User: The target is a YafO family toxin from a type II toxin-antitoxin system of Enterobacterales: MIRVSITEALKADPTARHFATLLARCLSNISTSPLLGARGGFERNRDSVAAGIEKFHVRMPGDDPWPNYAPMSRRTSNNFLVFARHFYNDEYFQILAIVSPSAHQRIDAMLPAIIELAESTFIEISDDELEALDNFTI

The starting binder is a nanobody: QWQLVESGGGLVQAGGSLRLSCTASGFILSDYITGWYRQTAGNEREWVAFIYPDGITAYADSVKGRFTISRDNAKNTVYLQMNSLKPEDTAVYYCAAFQLSDGDISWGQGTPVTVSS

Here is the predicted structure of the unmutated complex.
Amino acid sequence: MIRVSITEALKADPTARHFATLLARCLSNISTSPLLGARGGFERNRDSVAAGIEKFHVRMPGDDPWPNYAPMSRRTSNNFLVFARHFYNDEYFQILAIVSPSAHQRIDAMLPAIIELAESTFIEISDDELEALDNFTI
Amino acid sequence: QWQLVESGGGLVQAGGSLRLSCTASGFILSDYITGWYRQTAGNEREWVAFIYPDGITAYADSVKGRFTISRDNAKNTVYLQMNSLKPEDTAVYYCAAFQLSDGDISWGQGTPVTVSS
């Protein structure tokens, strides 16, 4: 069962909580969302790859909708939902940041802080600690 | 207006120390991740240190043990204490502030640091 938590700084943010629900369903292959688009990593940042940091392109209020015929892989935006997978428990993920607007221009400066946060608080914590997080599920 | 102003840069001999300051106006700095970045001519800006809203700190490997980031909330100011300076630390130092929730980054205008051998 996919479990999605949110980093402490965003834990009470209603937008982050909404995306946690959507992400849990998407990663479980239960449903898609009109708010979640293309998924990818940050391949030019070696430390992000090592830490398992990924993103979804997302729609924010005021964004044009993607065409219904566009496959998820082509649904791009300038807003990123940044998350990590736990390094050995592939059912656990954590939302680390919502970068909006102008995500492509801003992410490189923010990414080191996001990586350091994930490594110190999520990536290598124990199964007991993972289970104790406030996890969103389907 | 939201502004970050750096100060404290200058010329120092290798092995010396400098203290950089970054003062915010228009917003409360302790609500933000605040960091120092540095840039040499022709290269991308690289991170140096961060302080998180809860006071946790992080450092790039190249500066661990030599640099200390701290925050004075009453003065709305973040500091970078730079000890045991090396010629490789020569750069323009920039302060930046952002939150994980919106991605908007406030940048200072930069303060030059030169470390002579």
């Amino acid at each position: 069962m996919i479990r999605v938590s949110i980093t402490e700084a965003l834990k009470a943010d209603p937008t982050a909580r909404h995306f946690a629900t959507l992400l849990a369903r998407c990663l479980s292959n239960i449903s898609t969302s009109p708010l979640l688009g293309a998924r990818g990593g940050f391949e030019r940042n070696r430390d992000s790859v090592a830490a398992g940091i990924e993103k979804f392109h997302v729609r924010m209020p005021g964004d044009d909708p993607w065409p219904n015929y566009a496959p998820m892989s082509r649904r791009t935006s300038n807003n990123f939902l940044v998350f990590a997978r736990h390094f050995y428990n592939d059912e656990y993920f954590q939302i680390l940041a919502i970068v909006s607007p102008s995500a492509h221009q801003r992410i490189d400066a923010m990414l080191p802080a996001i990586i350091e946060l994930a490594e110190s608080t999520f990536i290598e914590i124990s199964d007991d600690e993972l289970e104790a997080l406030d996890n969103f599920t389907i | 207006q939201w502004q970050l102003v750096e100060s404290g840069g200058g010329l120092v001999q290798a092995g010396g120390s400098l203290r950089l300051s970054c003062t915010a106006s228009g917003f409360i700095l302790s609500d933000y991740i605040t960091g120092w970045y540095r840039q040499t001519a022709g290269n991308e800006r690289e991170w140096v240190a961060f302080i998180y809203p809860d006071g946790i700190t992080a450092y790039a490997d190249s500066v661990k043990g030599r640099f200390t980031i701290s925050r004075d909330n009453a003065k709305n100011t973040v500091y970078l204490q730079m000890n045991s300076l090396k010629p490789e630390d020569t750069a323009v130092y920039y302060c930046a502030a952002f939150q994980l929730s919106d991605g908007d980054i406030s940048w200072g205008q930069g303060t030059p640091v030169t470390v002579s051998s």

Where do they meet?

Reply: The site centres on the target's helical stretch around R106 to L117, which the binder covers with framework residues, CDR2 and CDR3. CDR3 also pairs with the backbone of the target's strand at I98 and reaches target L10. Numbering is sequential along each chain, not by an antibody scheme. All structures and binding outcomes here are computed predictions, with no measured affinities behind them.

User: What does F50R do in the binder's CDR2?

Reply: It is predicted to impair binding severely relative to the parent, meaning the best design so far. F50 rests against target P112 and A113, whereas the arginine variant cannot be placed reliably. This nonpolar patch probably suits a flat ring better than a long, charged chain.

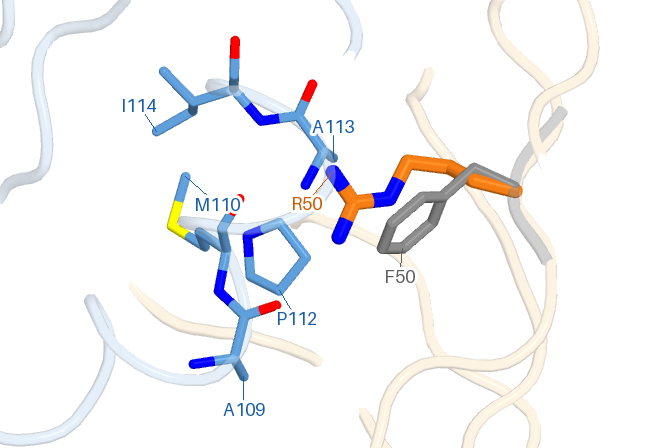
F50R is overlaid on the parent's pose near target P112 and A113, with the old side chain gray, the new one orange and target residues blue. These views use one predicted model apiece and draw its polar contacts as dashes; the text follows the consensus of the predictions, so the two can differ.

User: And F50S?

Reply: Serine is also predicted to impair binding greatly, and no dependable complex emerges. It is likely too small and polar to cover target P112 and A113 as the ring does.

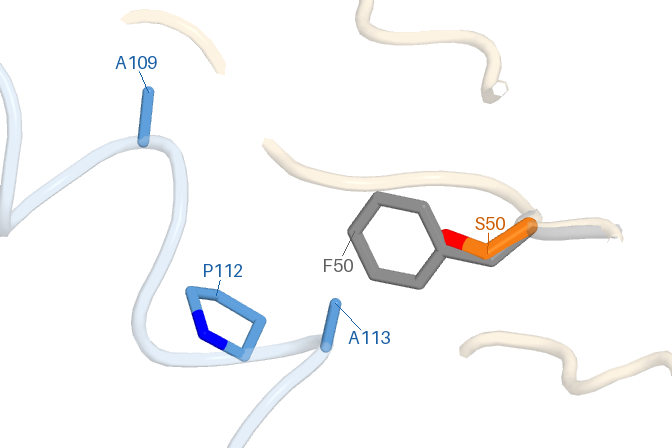
F50S is overlaid on the parent's pose beside target A109, P112 and A113.

User: What about S101F in CDR3?

Reply: Predicted binding is much impaired. S101 only grazes target L10, D13 and I98, and the variant's position is uncertain. There may be too little room here for a bulky ring.

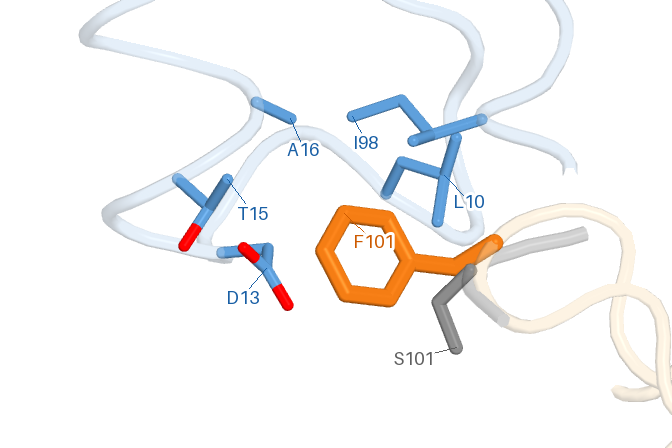
S101F is shown with target L10, D13 and I98.

User: How does Y52F in CDR2 fare?

Reply: This mutation is predicted to impair binding sharply. Y52 lies against target A113 and L117 and hydrogen-bonds to the A113 backbone, while the variant has no reliable pose. Only the hydroxyl is removed, which suggests that this bond matters.

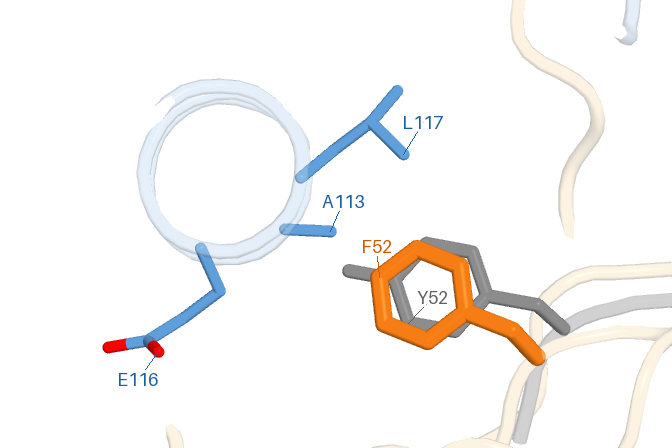
Y52F appears beside target A113, E116 and L117.

User: What happens with F50Y?

Reply: It is predicted to impair binding heavily. Tyrosine touches target P112 and A113 just as phenylalanine does, so the contacts do not explain the loss. One possibility is the cost of burying a hydroxyl without a partner.

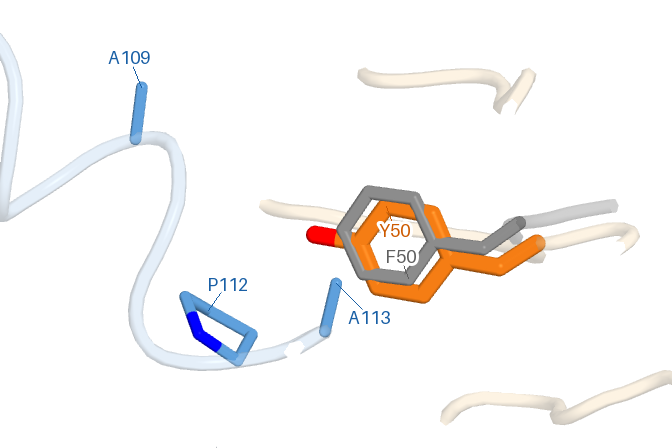
F50Y is drawn with target A109, P112 and A113.

User: And L100M in CDR3?

Reply: A large impairment of binding is predicted. L100 nestles against target L10 and A97, with a backbone hydrogen bond to I98. Methionine keeps all of this and also reaches target A113 and I114, so contacts alone give no explanation. Its greater flexibility may carry a cost.

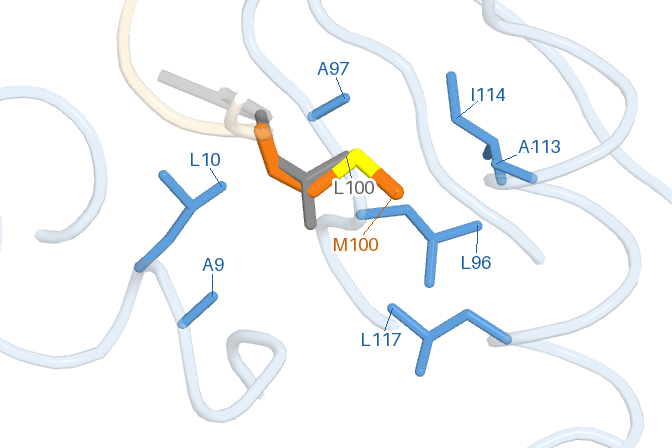
L100M is shown among target L10, A97, A113 and I114.

User: What does L100V do?

Reply: Valine, too, is predicted to impair binding severely, leaving no trustworthy pose. Being shorter and branched next to the backbone, it may fail to fill leucine's place against target L10 and A97.

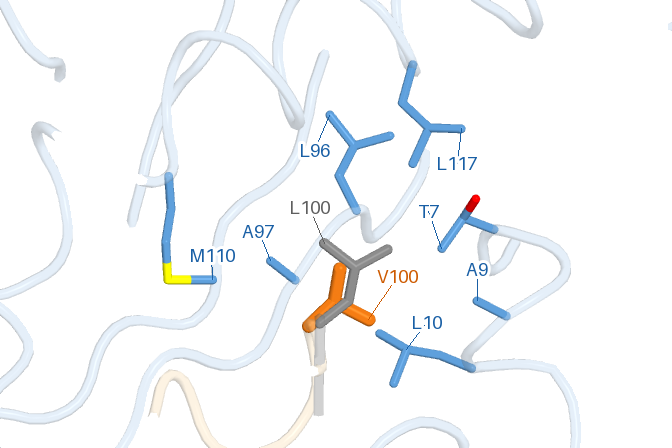
L100V appears with target L10, L96 and A97.

User: How about I105V, further along CDR3?

Reply: This variant is predicted to impair binding. I105 contacts target R106 and M110, but valine reaches only M110. Losing a methyl group probably loosens the fit against the helix.

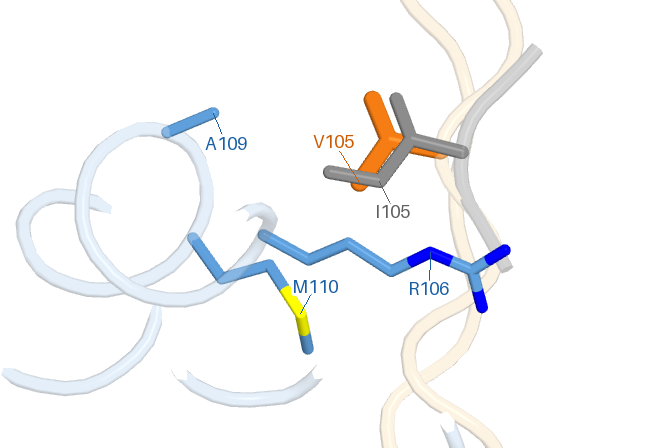
I105V is drawn beside target R106, A109 and M110.

User: And Y52L?

Reply: Predicted binding is greatly impaired. Leucine loses tyrosine's hydrogen bond and packing at target A113 and merely brushes L117, while binder W47 loses contact with target E116. Together with Y52F, this suggests that a hydrophobic side chain alone is not enough here.

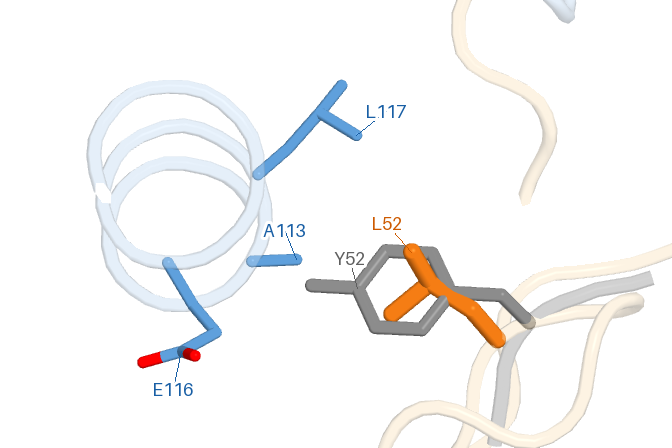
Y52L is shown with target A113, E116 and L117.

User: What about I56L in CDR2?

Reply: It is predicted to improve binding, and this variant becomes the parent. I56 has no consistent contact with the target, whereas leucine lightly touches target L117, S120 and T121. Moving the branch outward may help it reach the helix, though such faint contacts are only a partial explanation.

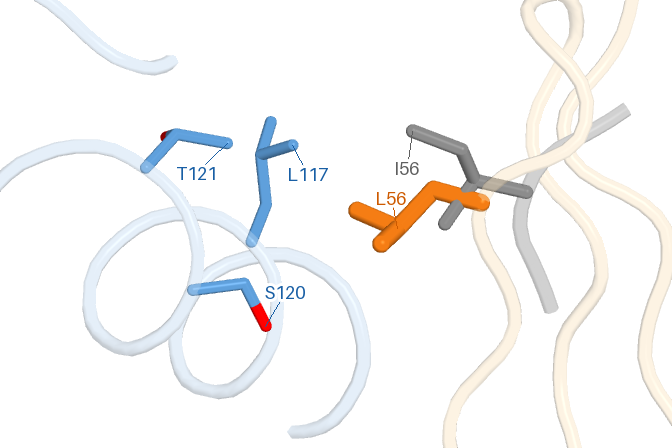
I56L appears near target L117, S120 and T121.

User: What does I105V do on this parent?

Reply: Again it is predicted to impair binding. Valine keeps target M110 and lets go of R106. Binder D104 now leans on target R106, but apparently does not compensate.

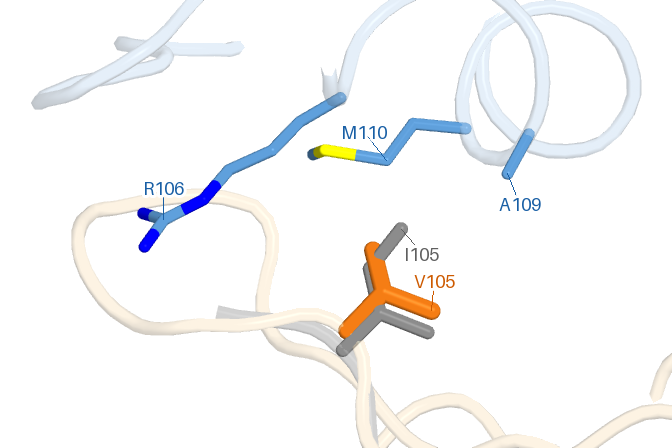
I105V is shown with target R106, A109 and M110.

User: And G103A in CDR3?

Reply: Predicted binding is essentially unchanged, so the parent keeps glycine. The G103 backbone hydrogen-bonds to target R106 and to the backbone of target S100. Alanine retains only the R106 bond, suggesting that the other is dispensable here or its loss is offset.

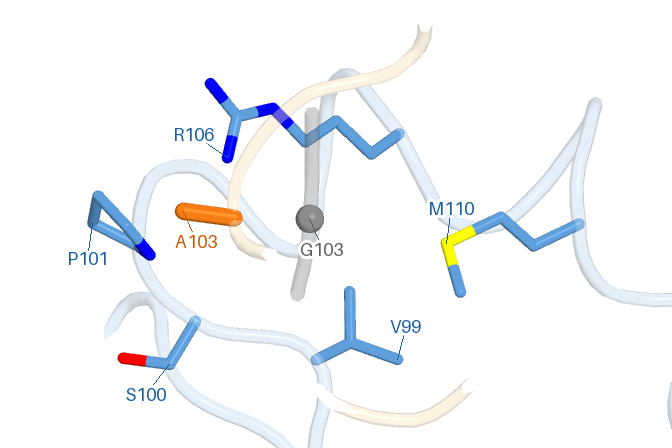
G103A is drawn with target S100, P101 and R106.

User: How does F98L in CDR3 fare?

Reply: The mutation is predicted to improve binding and joins I56L in the parent. F98 touches target M110 and A113, while leucine touches only M110. Binder I33 gains packing against target A113, and binder Y52 loses its own. The backbone bonds to target S100 and R106 also pass from binder G103 to D102. The smaller side chain may let the neighbouring loops settle more comfortably.

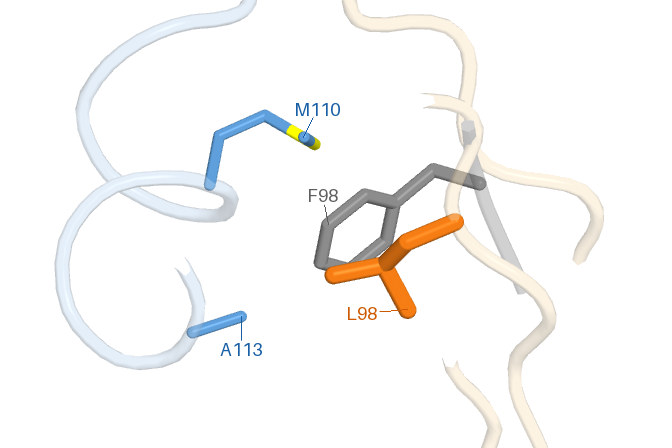
F98L appears beside target M110 and A113.

User: What about D102S in the same loop?

Reply: Binding is predicted to stay about the same, and D102 is retained. Both residues hydrogen-bond through their backbone to target I98, S100 and R106, so the negative charge seems unnecessary.

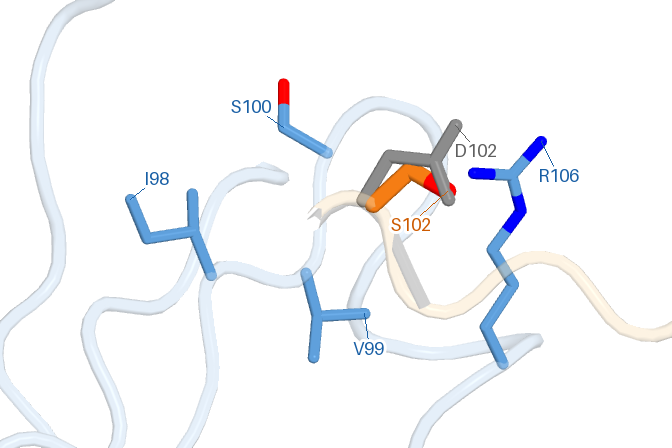
D102S is shown with target I98, S100 and R106.

User: And F50N?

Reply: Asparagine is predicted to impair binding severely. The parent's ring covers target P112 and A113, but the variant has no well-defined placement. As with the other replacements here, added polarity seems a poor match for the patch.

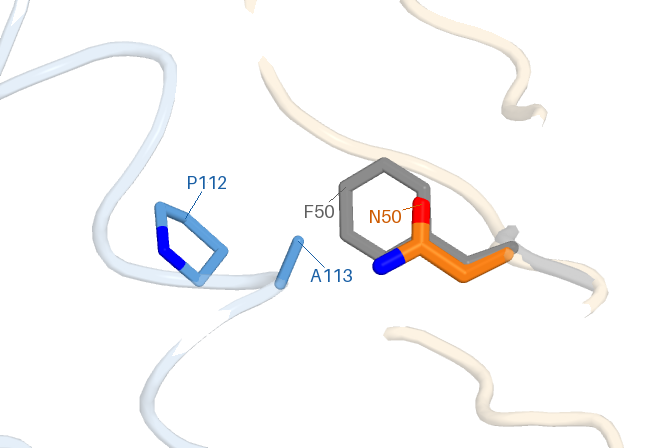
F50N is overlaid on the parent's pose beside target P112 and A113.

User: What happens with D102V?

Reply: Predicted binding is strongly impaired. The backbone bonds to target I98 and S100 survive, but the one to R106 disappears. Since serine is tolerated, valine's branched, nonpolar shape is a likelier cause than the lost charge.

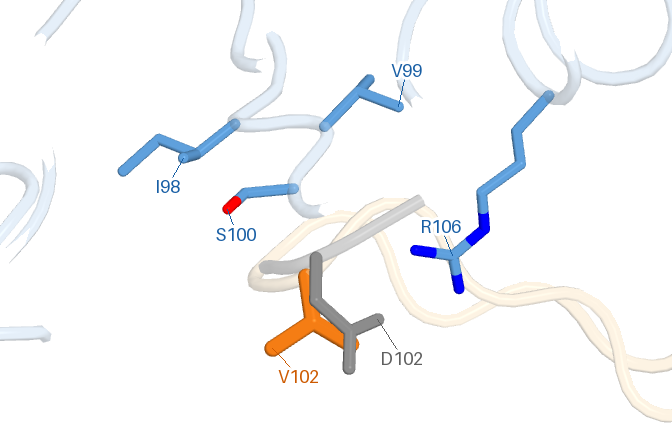
D102V is drawn near target I98, S100 and R106.

User: How about I105F?

Reply: It is predicted to impair binding greatly. In the current parent, I105 sits against target A109 and M110, and the variant cannot be positioned with confidence. The ring is probably too bulky for a space that valine underfills.

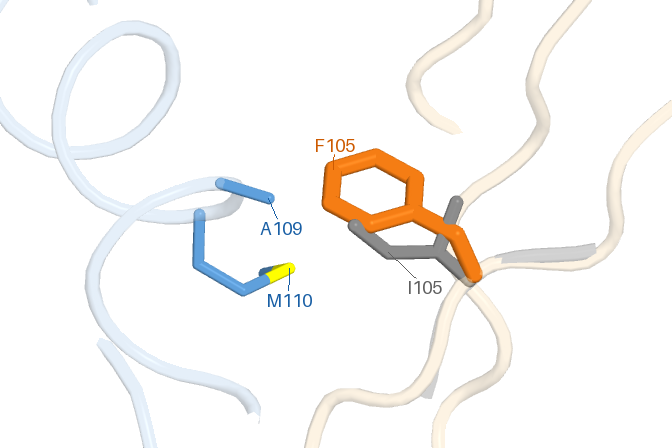
I105F is overlaid on the parent's pose by target A109 and M110.

User: What does I33V do in CDR1?

Reply: The shorter side chain is predicted to impair binding. I33 presses against target A113, which valine only skims, and binder I105 also loses contact with target A109. Isoleucine's extra reach may help seat the binder on the helix.

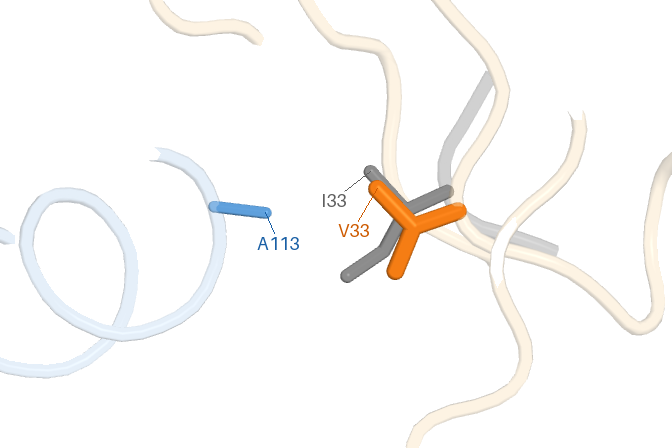
I33V appears next to target A113.

User: Which design ranks best overall?

Reply: The variant carrying I56L and F98L, which is predicted to bind far better than the start and has a confidently modelled interface: QWQLVESGGGLVQAGGSLRLSCTASGFILSDYITGWYRQTAGNEREWVAFIYPDGLTAYADSVKGRFTISRDNAKNTVYLQMNSLKPEDTAVYYCAALQLSDGDISWGQGTPVTVSS

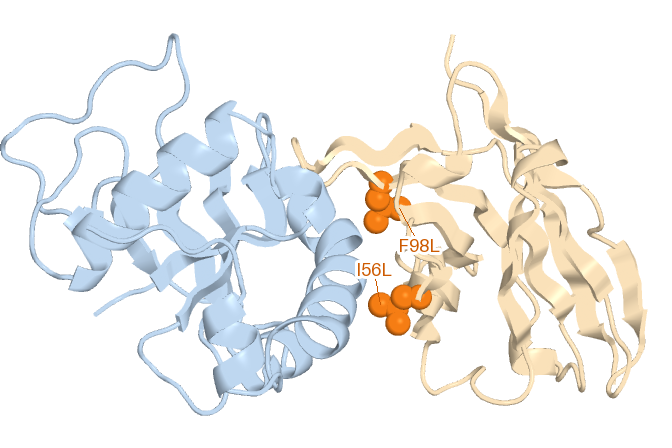
The whole final complex shows the target in pale blue, the binder in pale orange and the I56L and F98L side chains as orange spheres.

User: So what does this target want from a binder?

Reply: The predictions favor a closely fitted, mostly nonpolar surface against the target's helix. Binder F50 supplies a plain aromatic ring over target P112 and A113. Binder Y52 and Y37 hydrogen-bond to the target backbone at A113 and A109, respectively, while binder W47 and A58 meet target E116, although no variant tests Y37, W47 or A58.

Around that core, the shape of the aliphatic side chains matters. Leucine is favored at binder positions 56, 98 and 100, facing target S120, M110 and the L10 and A97 pair, respectively. Isoleucine is favored at binder positions 33 and 105. CDR3 adds backbone hydrogen bonds to target I98, S100 and R106, with aspartate or serine acceptable at binder position 102.

In the binder, the predictions argue against polar groups at 50, removing the hydroxyl at 52, phenylalanine at 101 or 105, methionine at 100, and valine at 33, 100, 102 or 105. Touching more of the target does not by itself improve predicted binding.